# A helical minibinder against a Cohnella hemerythrin-like protein

The surface covered by this binder was largely helical, with exposed leucines and aromatic rings lying among acidic and amide side chains. It belonged to a hemerythrin-like domain-containing protein from Cohnella. Structures and binding outcomes alike were computed, and none was measured.

Target sequence: MVKLHVAINSIEPNEEMREWLLESSVARARQEHEALKEELRSIYDQACNVRNDREEKRLNREIRQLHDCVKLFMKHWAAHTKWEDSELYPQAATYLGAEPDLFMLMEQEYELADQYLRTFMRTLEKAEYPIGREEACKMTAYLIQAYAVLNNRFREEDEIMMDLTDRSNAYGF

Starting sequence of the 78-residue minibinder: SADALSRRIAVLRFLIRILYRHLDNNDELIAELRRDDGDGEFTQEYIDRLRAQNDRAEELIDAFRDAASFVRYLRRSQ

Modelled complex:
């Protein structure tokens, strides 16, 4: 009964409420992108350390730590993407009058970055310890590529969403 | 109404600007990938995908420009 009453009261949100919800979602997306970019930068720095490390014991300790960081990042990123698909993008599409092709174009790049991260994870799972420098350099190259893609795409999306909700935007909507 | 058509034009212009930004970002990323890569195999496949995305973005820009022209025509007809 309470749920039905609440649903009835929110059947017809006005344009002001939809705009407020979008602004709130954009703020959340920026905050989560900041956290994800920090994780991604840490992964990048660790990948560079692994590629430059000449001591086998330290290299193998570093790559195991890197594996844990990548696994955690992929979990956080997957949760973030799920929220974007279910909340942020539908709210933006409603606000823009249903122009979904733009968001589909942006999402294709995320699929490639996911492939790079998964290739790193699979390659490491098959590797026999201790891992040599040549193999470690090949594995971490996937992470360098994923960093380039994702860092650029998070920045681009943030810029788009900020422009969308900027009340002083040049487009007047 | 005229206000609704004006908003539609404004939205289309915003979408076109976003697509031009996307094109520029992809070109910048391609340049960065070429500087950074000693192994050409994975990098070239990704560059080819970015170029294909730019081709699709250009098609969308053309479509949005045509749509904006039509909406302007409708607005003048009111």

In the starting model, the binder's first helix laid Val11, Phe14 and Ile18 over a hydrophobic patch formed by the target's Leu96, Leu102, Ile160, Leu164, Tyr171 and Phe173. Its second helix ran past the target's Tyr142, Leu112, Glu109 and Asp101. All mutations were in the binder, and each mutant was made from, and compared with, the running best. Residues numbered 95 and above are the target's.

1. When Q53N was modeled, the complex with the target was stabilized. Gln53, in the second helix, had lain against the target's Glu109 and hydrogen-bonded to it. Asn53, one methylene shorter, instead touched Leu105 and formed hydrogen bonds to its backbone and to Gln108. The shorter amide apparently fitted these partners better, and the mutant became the running best.

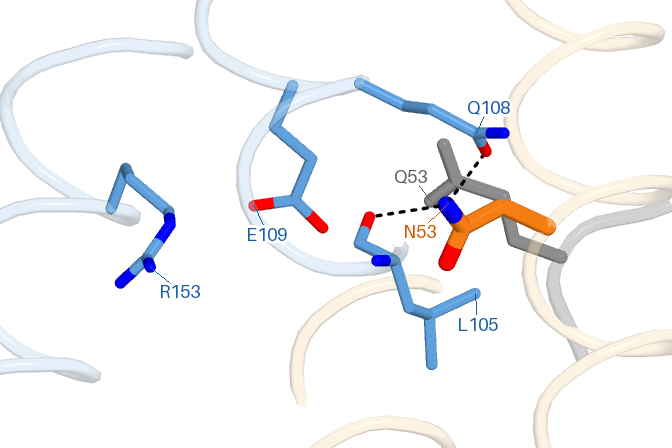
Q53N near the target's Leu105, Gln108 and Glu109, with the old side chain gray, the new one orange and target residues blue. Here and below, any dashes link polar atoms that lie close in one sampled model; the text follows the consensus of the predictions, so the two can differ.

2. Taken together, R13K and Y46V appeared to favor binding in the prediction. In the first helix, Lys13 kept the contact that arginine had made with the target's Tyr171. In the second, Tyr46 had rested on Leu112, whereas Val46 met Tyr116 and Gln145. The binder's Leu29, Glu45 and Asn53 also gained contacts. Removing the bulky ring may have let the surfaces settle closer, although neither mutation was tested alone. Both were carried forward.

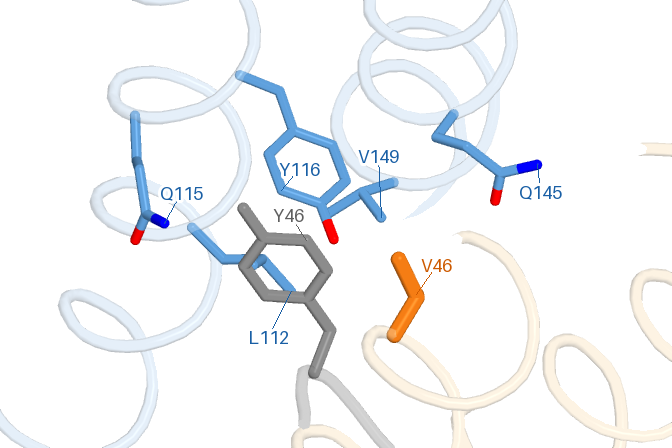
Y46V with the target's Leu112, Tyr116 and Gln145.

3. If F42L and N53K were made, binding would probably be compromised, according to the model. Leu42, in the second helix, retained the phenylalanine's contacts with the target's Ala141 and Tyr142 and added Tyr116 and Gln145. Lys53 formed a salt bridge with Glu109 but gave up the hydrogen bond to Gln108. The binder's Asn26 also lost its bond to Glu109, and Leu60 left Asp101 and Leu105. The new charge pair may have come at the expense of existing interactions, and the mutant was discarded.

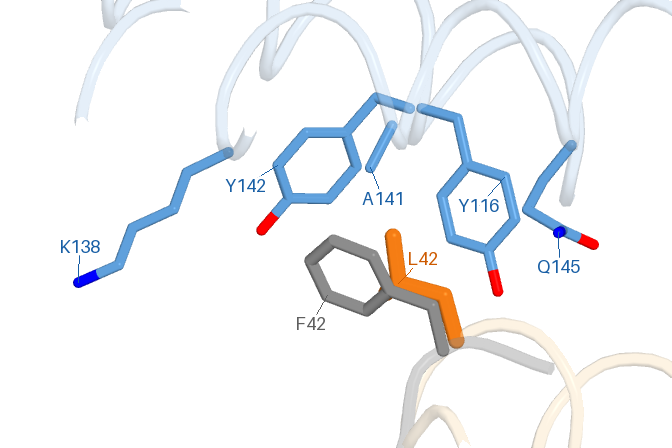
F42L with the target's Tyr116, Ala141, Tyr142 and Gln145.

4. Modeling L29I with A57F destabilized the complex. Ile29, in the first helix, kept the target's Val149 and Asn152 but no longer reached Ala148. Phe57, in the second, made firm contact with Leu105, which alanine had only grazed. Despite gains elsewhere, including a salt bridge from the binder's Glu28 to Arg155, Lys13 and Arg17 lost packing against Tyr171, and Ile18 left Leu102. This suggested a shift of the first helix, and neither mutation was kept.

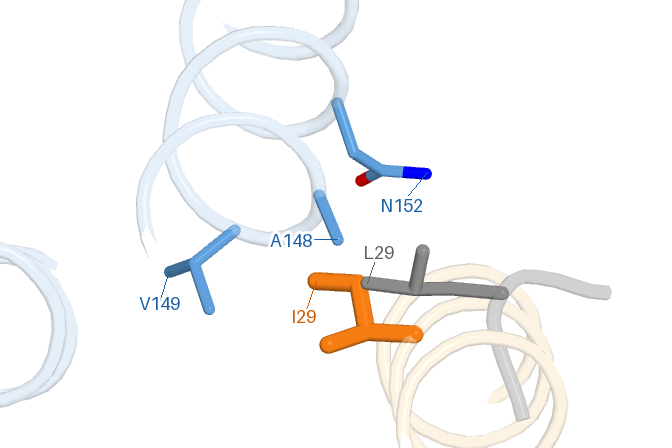
L29I with the target's Ala148, Val149 and Asn152.

5. As a pair, R49L and R56L appeared to disfavor predicted binding. Both lay in the second helix. Leu49 rested on the target's Leu112 as arginine had, while Leu56 only skimmed Leu105 and Gln108, so the added hydrophobicity bought little packing. Farther away, the binder's Arg7 and Arg17 lost their hydrogen bonds to the Tyr95 backbone and Tyr171, respectively. The local contacts did not explain those losses. The running best stood.

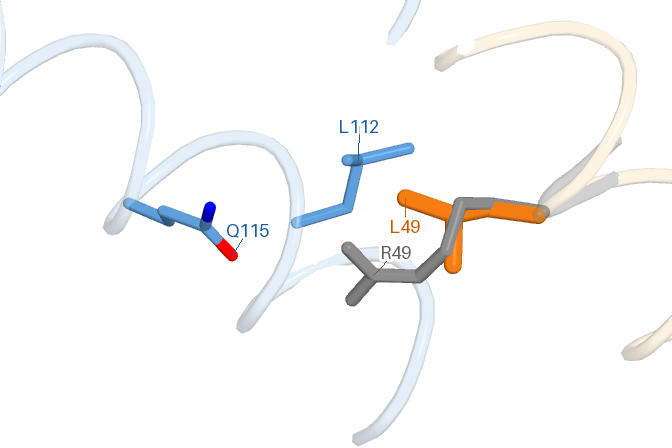
R49L with the target's Leu112 and Gln115.

6. If H22N were made, predicted binding would be severely compromised. His22, in the first helix, had hydrogen-bonded to the target's Glu109 and Glu156 while lying against the latter. Asn22 kept only the bond to Glu156, and the binder's Asn26 lost its hold on Glu109 as well. An imidazole ring can link partners on either side, and the smaller amide was probably unable to span these carboxylates. Histidine was retained.

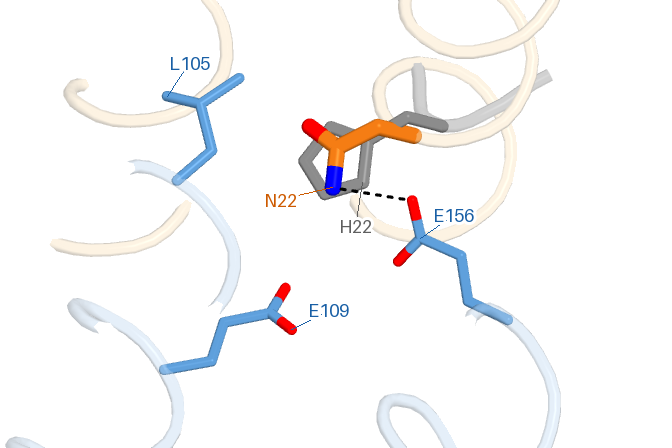
H22N with the target's Leu105, Glu109 and Glu156.

7. When A10G and R49K were modeled, the complex was essentially unaffected. Without alanine's methyl group, Gly10 in the first helix only brushed the target's Tyr171 and Phe173. Lys49 preserved the contact with Leu112, while the binder's Glu45 lost a hydrogen bond to Tyr116. These interactions seemed to matter little, though opposing effects could have canceled. Neither mutation was adopted.

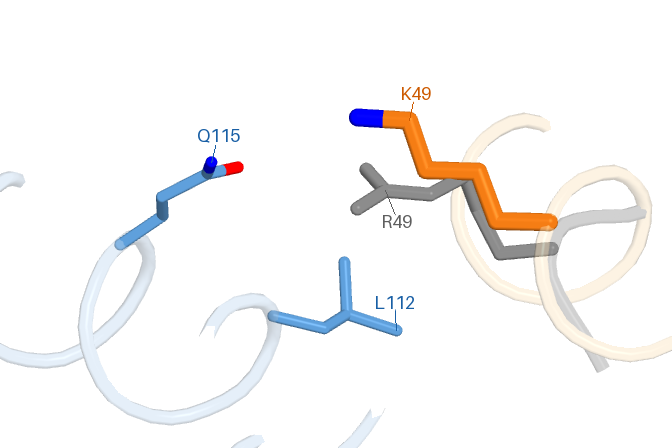
R49K with the target's Leu112 and Gln115.

8. In combination, L33I and T43D appeared to favor binding in the model. Leu33, in the first helix, and Thr43, in the second, had scarcely reached the target's Gln145. Both replacements lay against it, with Ile33 hydrogen-bonding to it through the backbone and Asp43 bonding to both Gln145 and Tyr116. A carboxylate is a good acceptor for such amide and hydroxyl donors. The binder's Asp39 also engaged Tyr142, and Glu32 met Ala148. These gains apparently outweighed lost packing at Tyr171 and Ala141, and the double mutant became the running best.

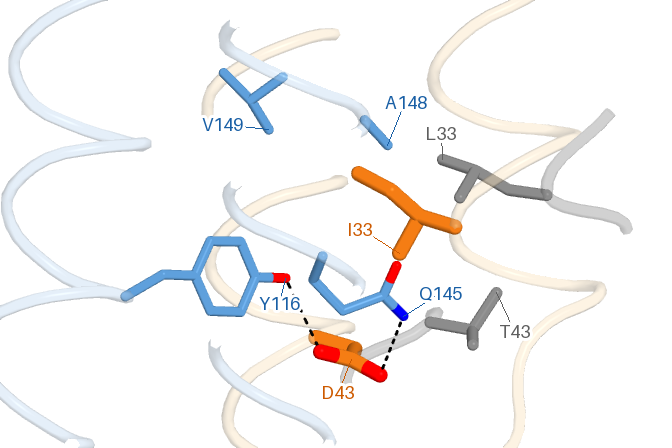
L33I and T43D with the target's Tyr116, Gln145, Ala148 and Val149.

9. Were L19I and N53D made, binding would be expected to suffer severely. No reliable placement of the mutant emerged, so its contacts could not be read. Leu19, in the first helix, had touched the target's Leu102, and Asn53 had bonded to Gln108 and the Leu105 backbone. Aspartate lacks the amide's donor group and would bring negative charge beside Glu109, a plausible cause, although the branching of Ile19 could also have contributed. Both were rejected.

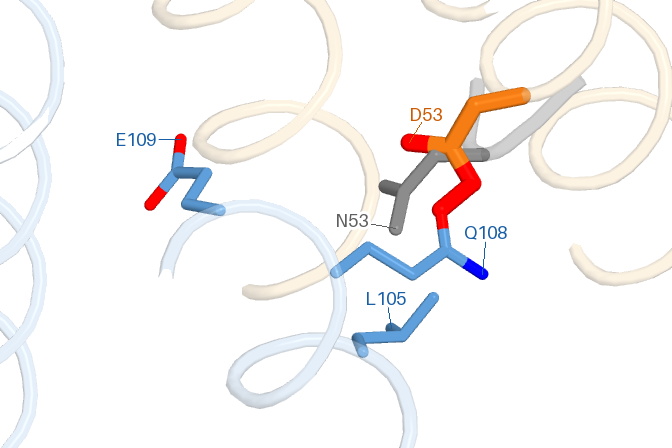
N53D with the target's Leu105, Gln108 and Glu109.

10. When N26K was modeled, the complex was greatly destabilized. Asn26, a helical turn beyond His22, had hydrogen-bonded to the target's Glu109, and the lysine mutant could not be positioned with any certainty. A positive charge would seem suited to this acidic neighborhood, but the long side chain may not have fitted where a compact amide did. Asparagine stayed.

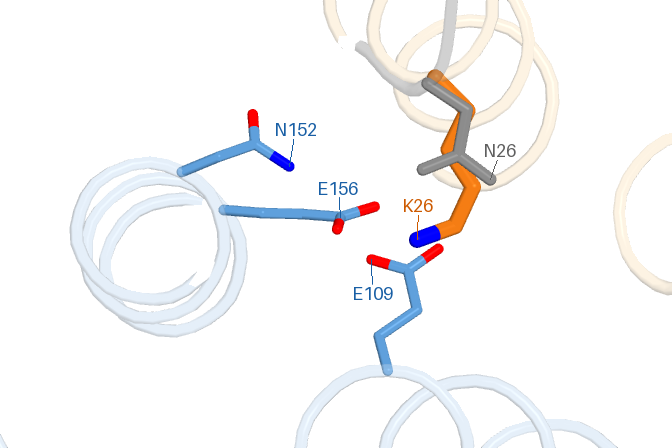
N26K laid onto the earlier design's pose, with the target's Glu109, Asn152 and Glu156.

11. Taken together, R49Q and R56Q appeared to be binding-neutral in the prediction. Gln49 kept the target's Leu112 but lost arginine's hydrogen bond to Gln115. Gln56 stayed against Leu105 and traded a salt bridge with Asp101 for a hydrogen bond to Gln108. Since glutamines were tolerated where leucines had not been, polarity may have mattered more than charge at one or both positions. The running best was unchanged.

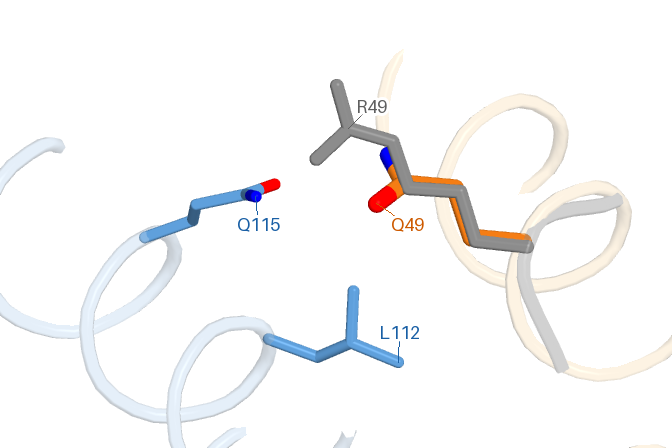
R49Q with the target's Leu112 and Gln115.

12. If H22I and R56F were made, the model indicated that binding would be badly compromised. Ile22 touched the target's Leu105 and Glu156, but lost Met106 and could not hydrogen-bond to either glutamate. Phe56 kept Leu105 while forfeiting the salt bridge to Asp101. The binder's Leu19, Leu29 and Glu32 also lost packing. Given the H22N result, removing histidine was the likelier cause, though it was not isolated here. The mutant was discarded.

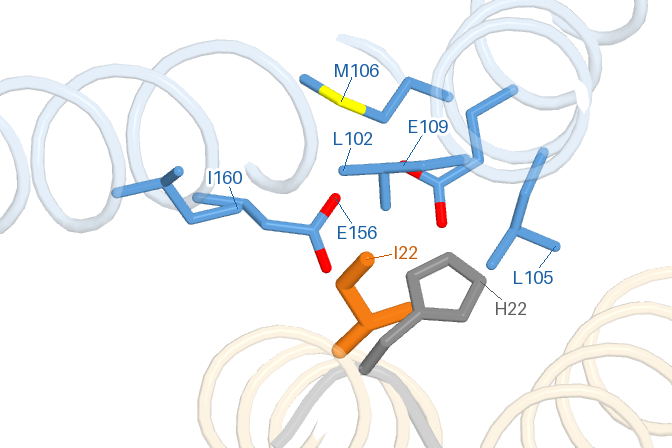
H22I with the target's Leu105, Met106, Glu109 and Glu156.

13. Modeling L50M sharply destabilized the complex. Leu50, in the second helix, had nestled against the target's Glu109 and Leu112, whereas Met50 made only glancing contact with Leu112. The binder's nearby Asn53 also lost its packing against Leu105 and Glu109. Leucine's branched tip probably filled this spot in a way that the slender, flexible methionine could not, and leucine was retained.

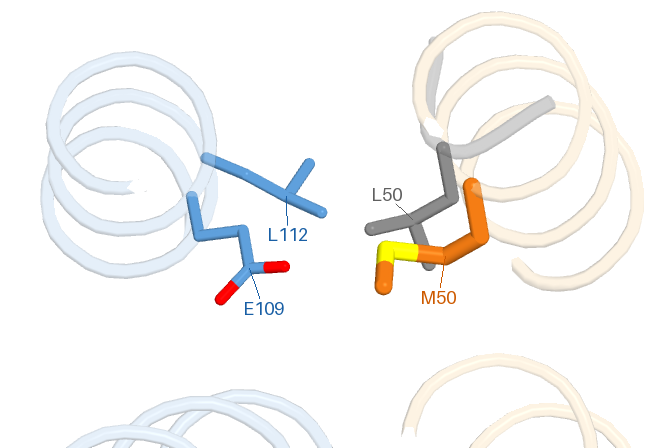
L50M with the target's Glu109 and Leu112.

14. Taken on its own, N53L appeared to strongly disfavor predicted binding. Leu53 lay against the target's Gln108 and Glu109 but could not reproduce asparagine's hydrogen bonds to Gln108 and the Leu105 backbone. The binder's Glu32 and Ile33 also let go of Ala148 and Gln145. Because the two side chains are similar in size, the loss pointed to the importance of the amide. The mutation was not kept.

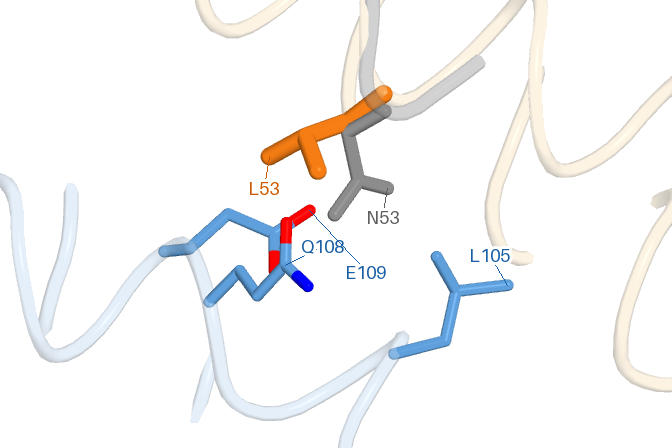
N53L with the target's Leu105, Gln108 and Glu109.

15. If R7H and E32D were made, predicted binding would be largely untouched. In the first helix, His7 exchanged arginine's hydrogen bond to the target's Tyr95 backbone for contact with Phe173, and the shorter Asp32 lost Ala148 without finding a steady partner. New salt bridges, from the binder's Arg8 to Glu99 and from Arg17 to Asp163, may have offset these and other losses. The running best stood.

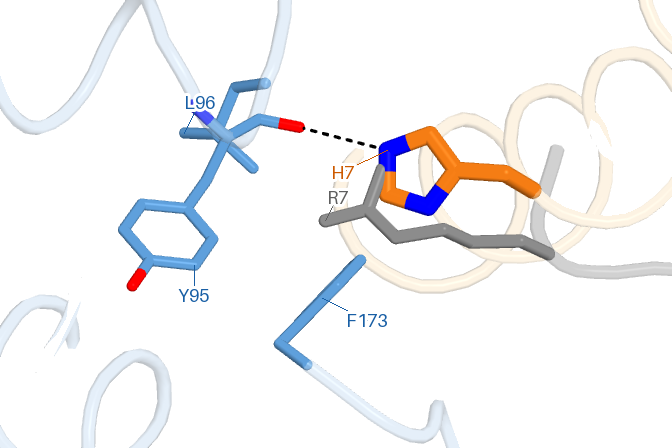
R7H with the target's Tyr95, Leu96 and Phe173.

The best design overall was mutant 8, carrying R13K, L33I, T43D, Y46V and Q53N. Its interface was modeled with confidence, and its predicted binding was far better than that of the starting design.

Final sequence: SADALSRRIAVLKFLIRILYRHLDNNDELIAEIRRDDGDGEFDQEVIDRLRANNDRAEELIDAFRDAASFVRYLRRSQ

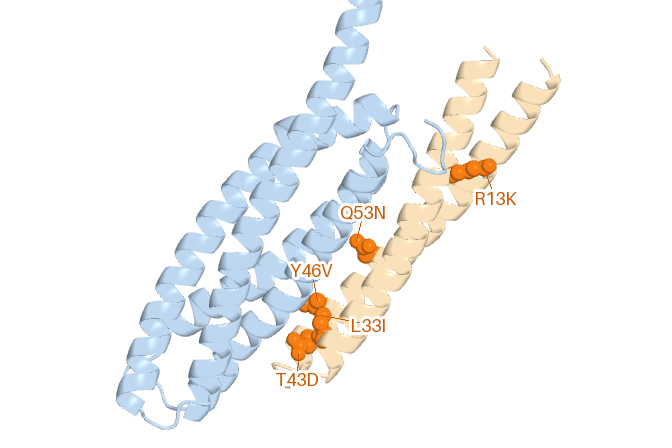
The whole final complex, with the target pale blue, the binder pale orange and side chains that differ from the start as orange spheres.

The predictions favored a binder that combined hydrophobic packing with closely fitted polar groups. Val11, Phe14 and Ile18 covered the target's hydrophobic patch, with Arg21 paired to Asp163, although none was varied. The clearest preferences surrounded the target's Glu109: histidine at binder position 22 to link it with Glu156, asparagine at 26, a branched leucine at 50, and a short amide at 53 to engage Gln108 and the Leu105 backbone. Near Tyr116 and Gln145, the favored designs had isoleucine at 33, a hydrogen-bond acceptor at 43 and a small hydrophobic residue at 46, each introduced as part of a pair.

Positions 7, 10 and 32 seemed more forgiving, as did 49 and 56 while they remained polar. The predictions argued against replacing His22 or Leu50, against trading hydrogen-bonding side chains for hydrophobic ones near Glu109, and against placing lysine at 26, or possibly 53, merely because the target was acidic there.